Biochemist: The target is a DUF5348 domain-containing protein from Sphingobacteriaceae: MGLPLRITFDDKDYVYQIVNSKLVGPNTTELELLLNGEKVEIVKDARMVWTLKDGGIVLDPNLVQALGRSVSLRLRM

The starting binder is a nanobody: QLQLVESGGGLVQAGGSMRLSCAASRNIETRDVGWHRQAPGKQRELVAKIEGGIIDYADSVKGRFTISRDNTKNTVYLQMNSLKVEDTAVYYCAARNSDIDLAYWGQGTQVTVSS

Predicted structure:
């Protein structure tokens, strides 16, 4: 479990943690996150777009992309 | 991960009653909850919701449907009385974390009202 990290999106602050942080590297395409304590799994496709893994969950796709990019920048992915 | 499973649907005669249940795999006490429905060829529409302790209903079901929750059982209910053929739809349970606009949806349960 990674340390809590903050992202600002659409004038709101969110706190996330990388659950699988020890397994994350430059070629990582799947992230298991806690977003304000909610478990969210996101995946990066061949077009380098982050999307939700679970179809029964609805979250702003722009926020999902922002989360994936935030992780990529922080971990030099 | 929060899972929602609806049950209690089926075939019922017009004028009859039916109670739907939505079992959550985790505590949902702090979440906004609701029921939606989708009739064939129509878009999904809100039926009833509980948000911050405020209950709201679609005009088409007011006085006939009652939403409730039992936090000790992590379950949301929809009591449907005086059912009409127009109430025929797949009914979906939803639970929402409003702080991050994250919504969980169940798979749905079919309600068929025959004349």
């Amino acid at each position: 479990m990674g340390l809590p990290l903050r992202i600002t999106f659409d004038d709101k602050d969110y706190v996330y943690q990388i659950v699988n942080s020890k397994l994350v590297g430059p070629n990582t395409t799947e992230l298991e996150l806690l977003l304000n304590g909610e478990k969210v799994e996101i995946v990066k496709d061949a077009r380098m777009v982050w999307t939700l893994k679970d179809g029964g969950i609805v979250l702003d796709p722009n926020l999902v992309q922002a989360l994936g990019r935030s992780v990529s920048l922080r971990l030099r992915m | 991960q929060l899972q929602l499973v609806e049950s209690g649907g089926g075939l019922v005669q017009a004028g009859g009653s039916m109670r739907l249940s939505c079992a959550a795999s985790r505590n949902i006490e702090t979440r906004d909850v609701g029921w939606h429905r989708q009739a064939p060829g129509k878009q999904r529409e809100l039926v009833a919701k509980i948000e911050g302790g405020i209950i709201d209903y679609a005009d088409s079901v007011k006085g006939r449907f009652t939403i409730s929750r039992d936090n000790t059982k992590n379950t949301v209910y929809l009591q449907m009385n005086s059912l009409k053929v127009e109430d025929t739809a797949v009914y979906y349970c939803a639970a929402r974390n409003s702080d991050i606009d994250l919504a969980y949806w169940g798979q749905g349960t079919q309600v068929t009202v025959s004349s």

Where do they meet?

Structural biologist: Every structure and binding outcome here comes from prediction, not measurement. Numbering is sequential along each chain, with no antibody scheme.

The site centres on the target's acidic strand residue E38, with Y14, L35 and N36 forming one patch and loop residues G56 to L59 another. The binder engages mainly through CDR3, helped by R31 in CDR1 and framework residues Q1 and W105. This starting design is our reference until a variant outranks it.

Biochemist: What happens in the first round, with N97D and A103S in CDR3?

Structural biologist: N97 hydrogen-bonds to and rests against target E38, while A103 pairs its backbone with target V58. The modelled interaction gets weaker, and no reliable pose emerges. An aspartate might repel E38, but the two substitutions cannot be judged separately.

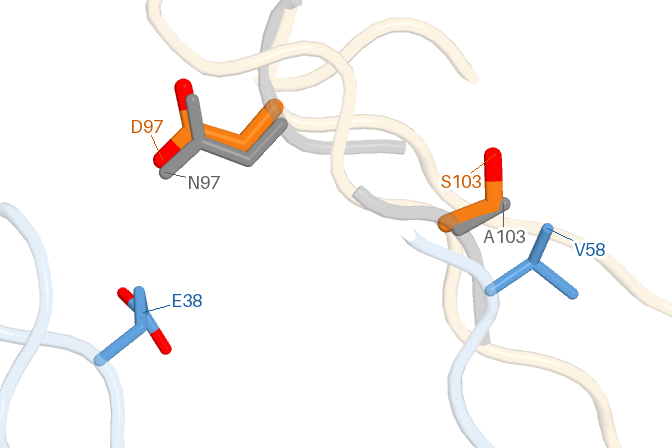
N97D and A103S with target E38 and V58, showing old side chains in gray, new ones in orange and target residues in blue. Here and below, any dashes link polar atoms that lie close in one sampled model; the text counts only contacts that most of the models share.

Biochemist: How about I100V, further along CDR3?

Structural biologist: I100 nestles against target Y14, L35, N36 and E38. With valine, the modelled interaction is much weaker and the binder's placement uncertain. Valine is just one carbon smaller, so this patch probably demands a close fit.

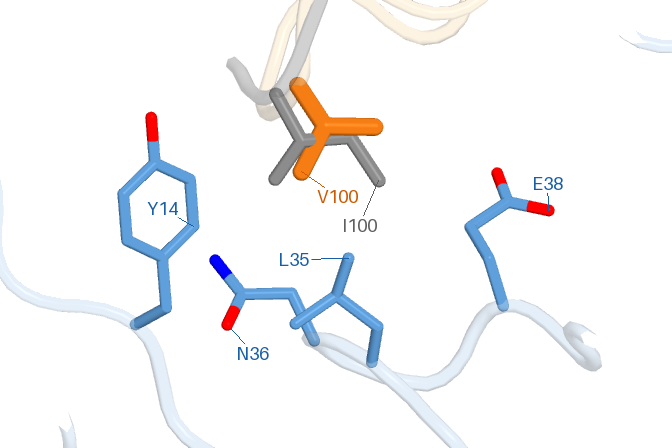
I100V laid onto the reference pose, with target Y14, L35, N36 and E38.

Biochemist: And A103Y together with Y104L?

Structural biologist: A103 has its backbone bond to target V58, and its CDR3 neighbour Y104 hydrogen-bonds to target E38 and leans on I57. This pair greatly weakens the modelled interaction, leaving no dependable pose. Bulk at 103 or loss of the ring at 104 could be responsible.

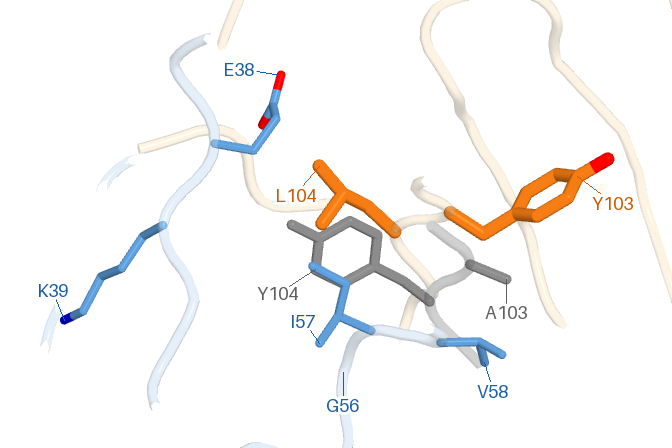
A103Y and Y104L with target E38, I57 and V58.

Biochemist: What does A103V do?

Structural biologist: It replaces the same alanine opposite target V58, and the modelled interaction gets stronger, so V103 enters the reference. The backbone bond persists, while Y104 takes over from N97 in packing against target E38. Valine's beta-branched side chain favors an extended backbone, which may steady the pairing.

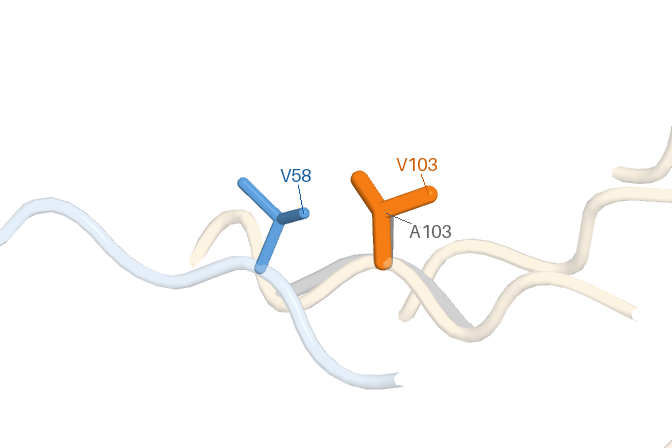
A103V with target V58.

Biochemist: What about D101N, also in CDR3?

Structural biologist: D101 only grazes target V58 and L59. The substitution strengthens the modelled interaction and is carried forward. Asparagine touches them just as lightly, so contacts don't explain the gain. Removing a negative charge near an acidic site may help.

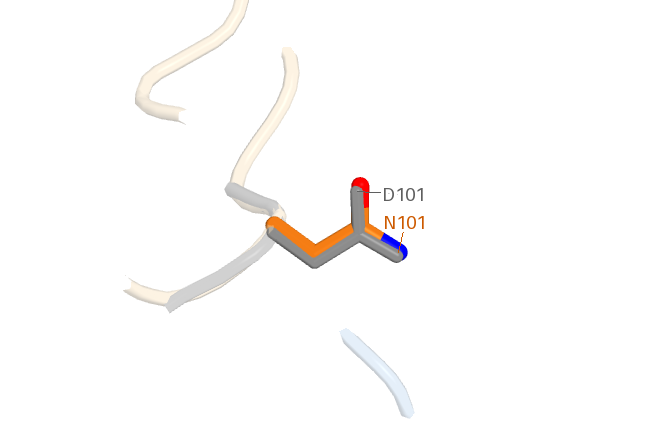
D101N, with no target residue close enough to be drawn.

Biochemist: And N97Q?

Structural biologist: In the reference, N97 hydrogen-bonds to target E38. The modelled interaction becomes far weaker. Glutamine offers the same amide but hardly contacts E38, suggesting that its extra carbon puts the group out of position.

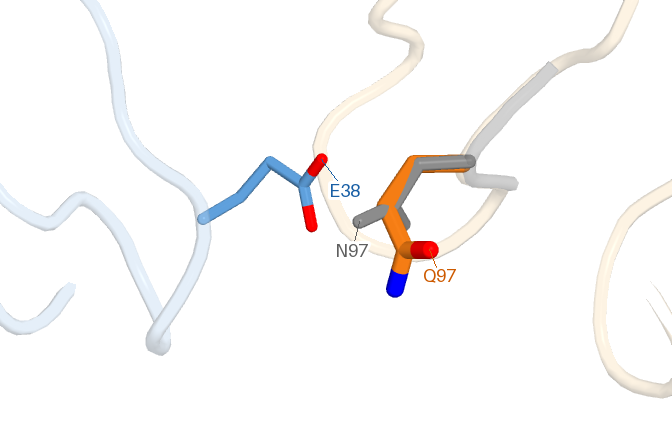
N97Q with target E38.

Biochemist: How do L102N and V103M fare together?

Structural biologist: L102, in CDR3, lies against target I57 and L59, and V103 pairs with V58. The outcome is a much weaker modelled interaction, without a trustworthy pose. A polar amide probably suits those hydrophobic residues poorly, though methionine may contribute too.

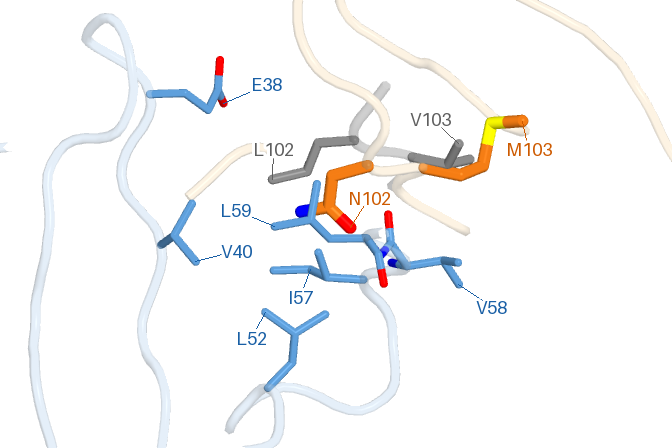
L102N and V103M laid onto the reference pose, with target I57, V58 and L59.

Biochemist: What comes of I100Y?

Structural biologist: I100 still occupies the patch of target Y14, L35, N36 and E38. Tyrosine weakens the modelled interaction sharply, and the binder cannot be placed with confidence. Its ring may be too large, which, alongside the valine result, points to a narrow size preference.

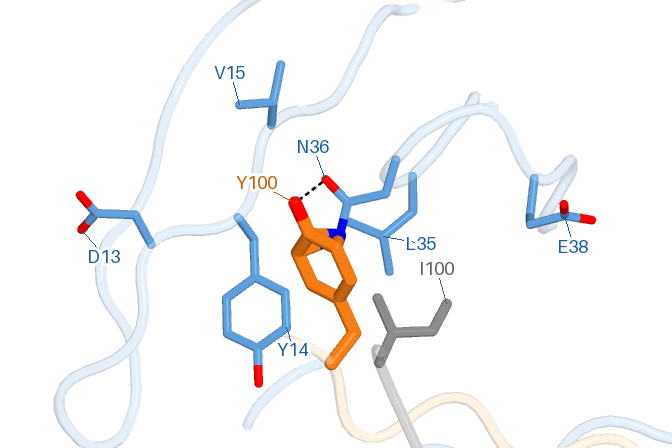
I100Y with target Y14, L35, N36 and E38.

Biochemist: And L102T on its own?

Structural biologist: This replaces the leucine lying against target I57 and L59. The modelled interaction gets much weaker, with no settled pose. Threonine is shorter and more polar, so it likely covers that hydrophobic surface poorly.

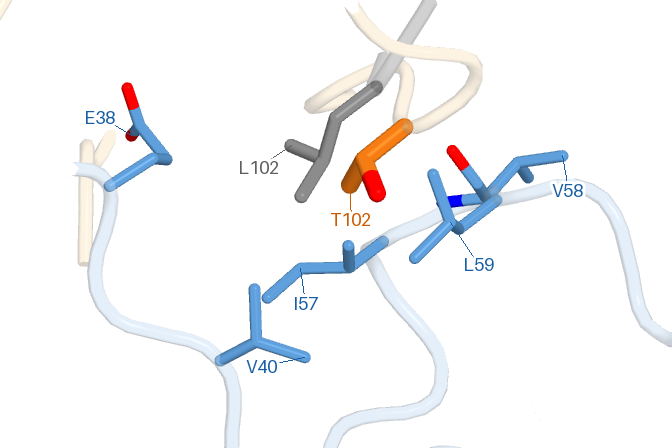
L102T laid onto the reference pose, with target V40, I57 and L59.

Biochemist: What about V103L?

Structural biologist: V103 makes the backbone bond to target V58. With leucine, the modelled interaction is weaker, although that bond survives. Binder Q1 gains a hydrogen bond to the backbone of target K39, and L102 gains packing against E38 while Y104 loses it. The added contacts don't compensate, perhaps because leucine lacks valine's beta branch.

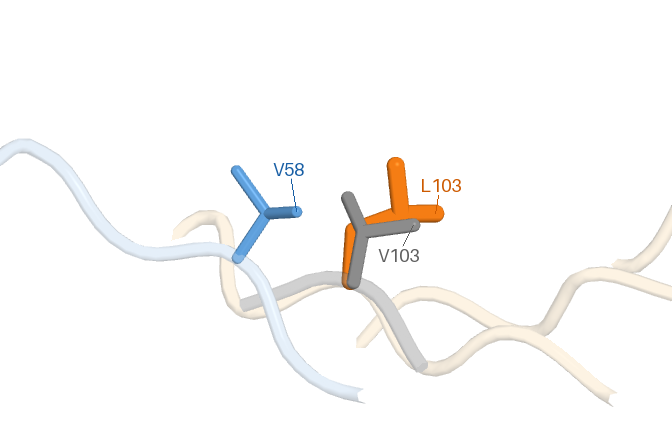
V103L with target V58.

Biochemist: Over in CDR1, what does R31I do?

Structural biologist: R31 forms a salt bridge with target E38. The modelled interaction weakens. Isoleucine finds no lasting target contact, and binder Y104 stops packing against E38. Losing the charge pair is the likely cause.

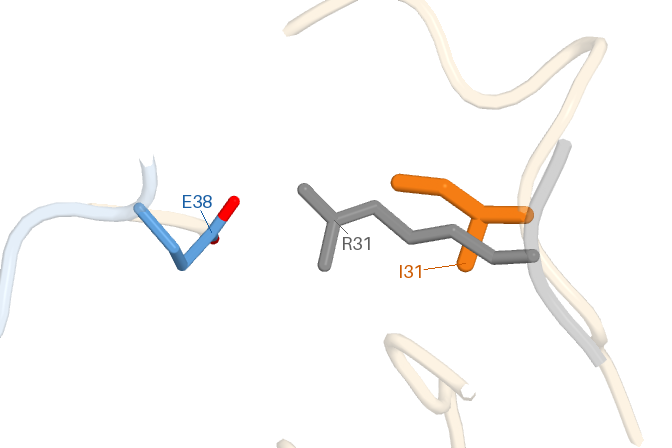
R31I with target E38.

Biochemist: And R31H combined with I100T?

Structural biologist: R31 pairs with target E38, and I100 sits against Y14, L35, N36 and E38. Here the modelled interaction is far weaker and the pose unresolved. Histidine is shorter than arginine and mostly neutral, while threonine is smaller and more polar than isoleucine, so either could hurt.

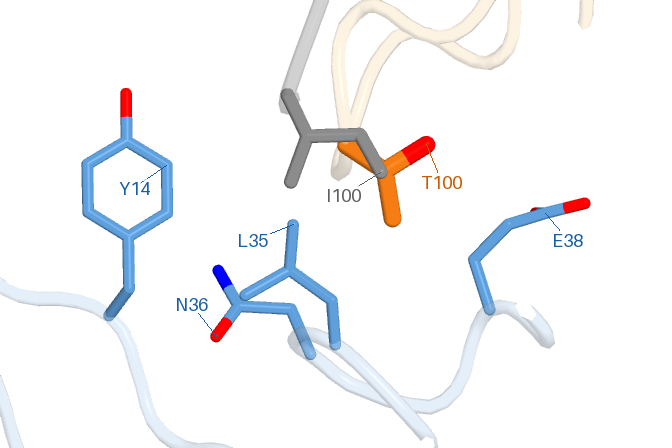
I100T laid onto the reference pose, with target Y14, L35, N36 and E38.

Biochemist: What happens with Y104P?

Structural biologist: Y104 hydrogen-bonds to target E38 and rests against both E38 and I57. Proline brings a large weakening of the modelled interaction, and no reliable pose. It removes the aromatic ring and may distort the backbone between V103 and W105, which bond to target V58 and G56.

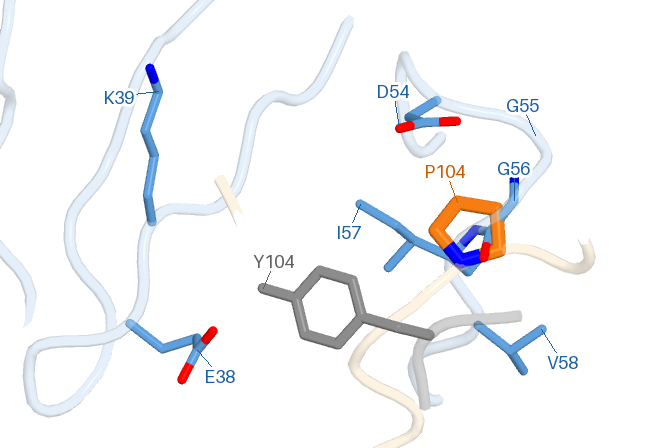
Y104P laid onto the reference pose, with target E38, G56, I57 and V58.

Biochemist: How does I100V behave now that the reference carries V103 and N101?

Structural biologist: I100 has the same target neighbours, Y14, L35, N36 and E38. Once more the modelled interaction gets much weaker, with the placement in doubt. The apparent need for isoleucine's full shape holds in both backgrounds.

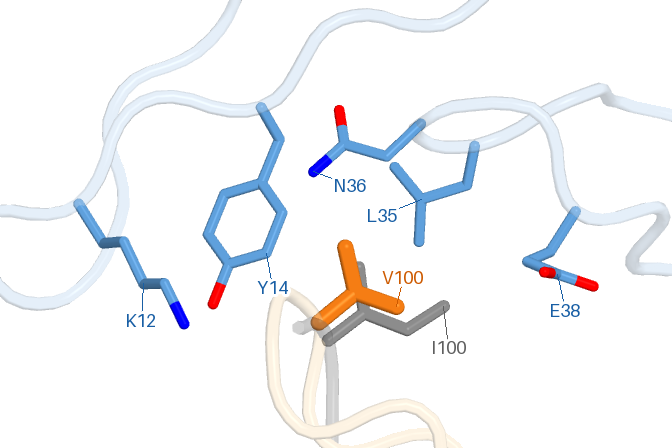
I100V with target K12, Y14, L35, N36 and E38.

Biochemist: What about a round with binder substitutions I54R and Y104H?

Structural biologist: I54, in CDR2, has no stable target contact, while Y104 hydrogen-bonds to target E38 and lies against it and I57. The modelled interaction gets stronger, and both substitutions join the reference. R54 has no stable contact either, and H104 keeps only the I57 packing, so contacts don't explain the gain. Added positive charge might suit this acidic site, but neither substitution can take the credit alone.

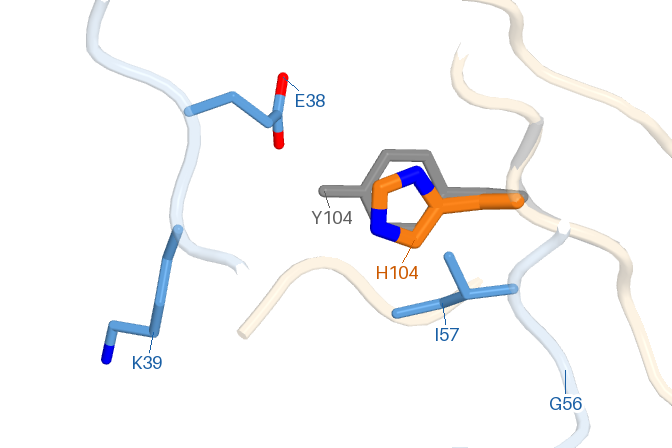
Y104H with target E38, K39, G56 and I57.

Biochemist: And V103S with H104Y?

Structural biologist: V103 bonds to the backbone of target V58, and H104 rests on I57. The pair weakens the modelled interaction, so the reference stands. S103 keeps the backbone bond, Y104 touches I57 and regains its hydrogen bond to E38, and N97 packs against E38 again. However, binder D99 loses the salt bridge to target K12 and the hydrogen bond to N36 that it makes in the reference. CDR3 may sit differently without valine, though the two effects aren't separated.

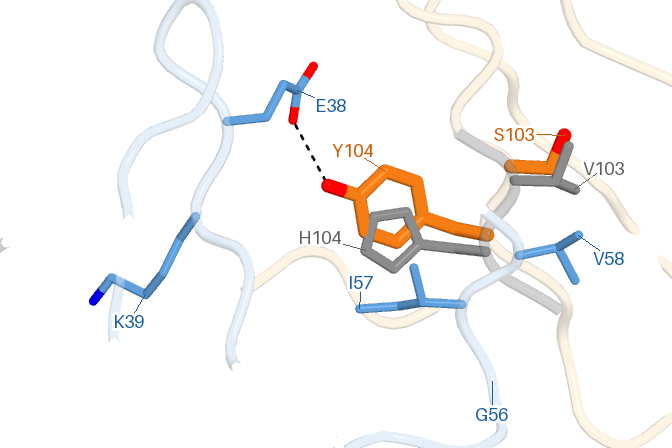
V103S and H104Y with target E38, I57 and V58.

Biochemist: Which design ranks highest overall?

Structural biologist: The one carrying I54R, D101N, A103V and Y104H. Its modelled interaction is far stronger than the starting design's, and its interface is predicted with confidence.

Its sequence is: QLQLVESGGGLVQAGGSMRLSCAASRNIETRDVGWHRQAPGKQRELVAKIEGGRIDYADSVKGRFTISRDNTKNTVYLQMNSLKVEDTAVYYCAARNSDINLVHWGQGTQVTVSS

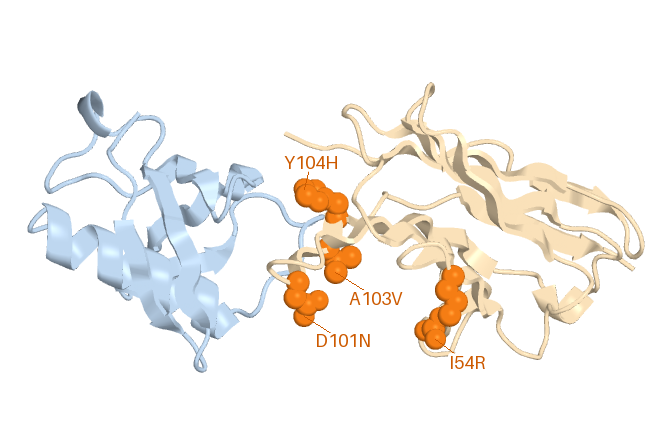
The whole final complex, with the target pale blue, the binder pale orange and side chains that differ from the start as orange spheres.

Biochemist: So what does this target want from a binder?

Structural biologist: The predictions favor closely fitted hydrophobic side chains in CDR3: isoleucine at 100 against target Y14 and L35, and leucine at 102 against target I57 and L59. Around them, they favor binder R31 and N97 as partners for target E38, with D99 reaching target K12 and N36.

Binder positions 103 and 105 pair their backbones with target V58 and G56, and valine does best among the residues tried at 103. At 104, a histidine or tyrosine ring rests on target I57, and its hydrogen bond to E38 appears dispensable. At 101, neutral asparagine is preferred to aspartate.

The predictions argue against resizing I100, making 102 polar, lengthening N97, removing R31's charge or putting proline at 104. Even a one-carbon change can greatly weaken the modelled interaction here.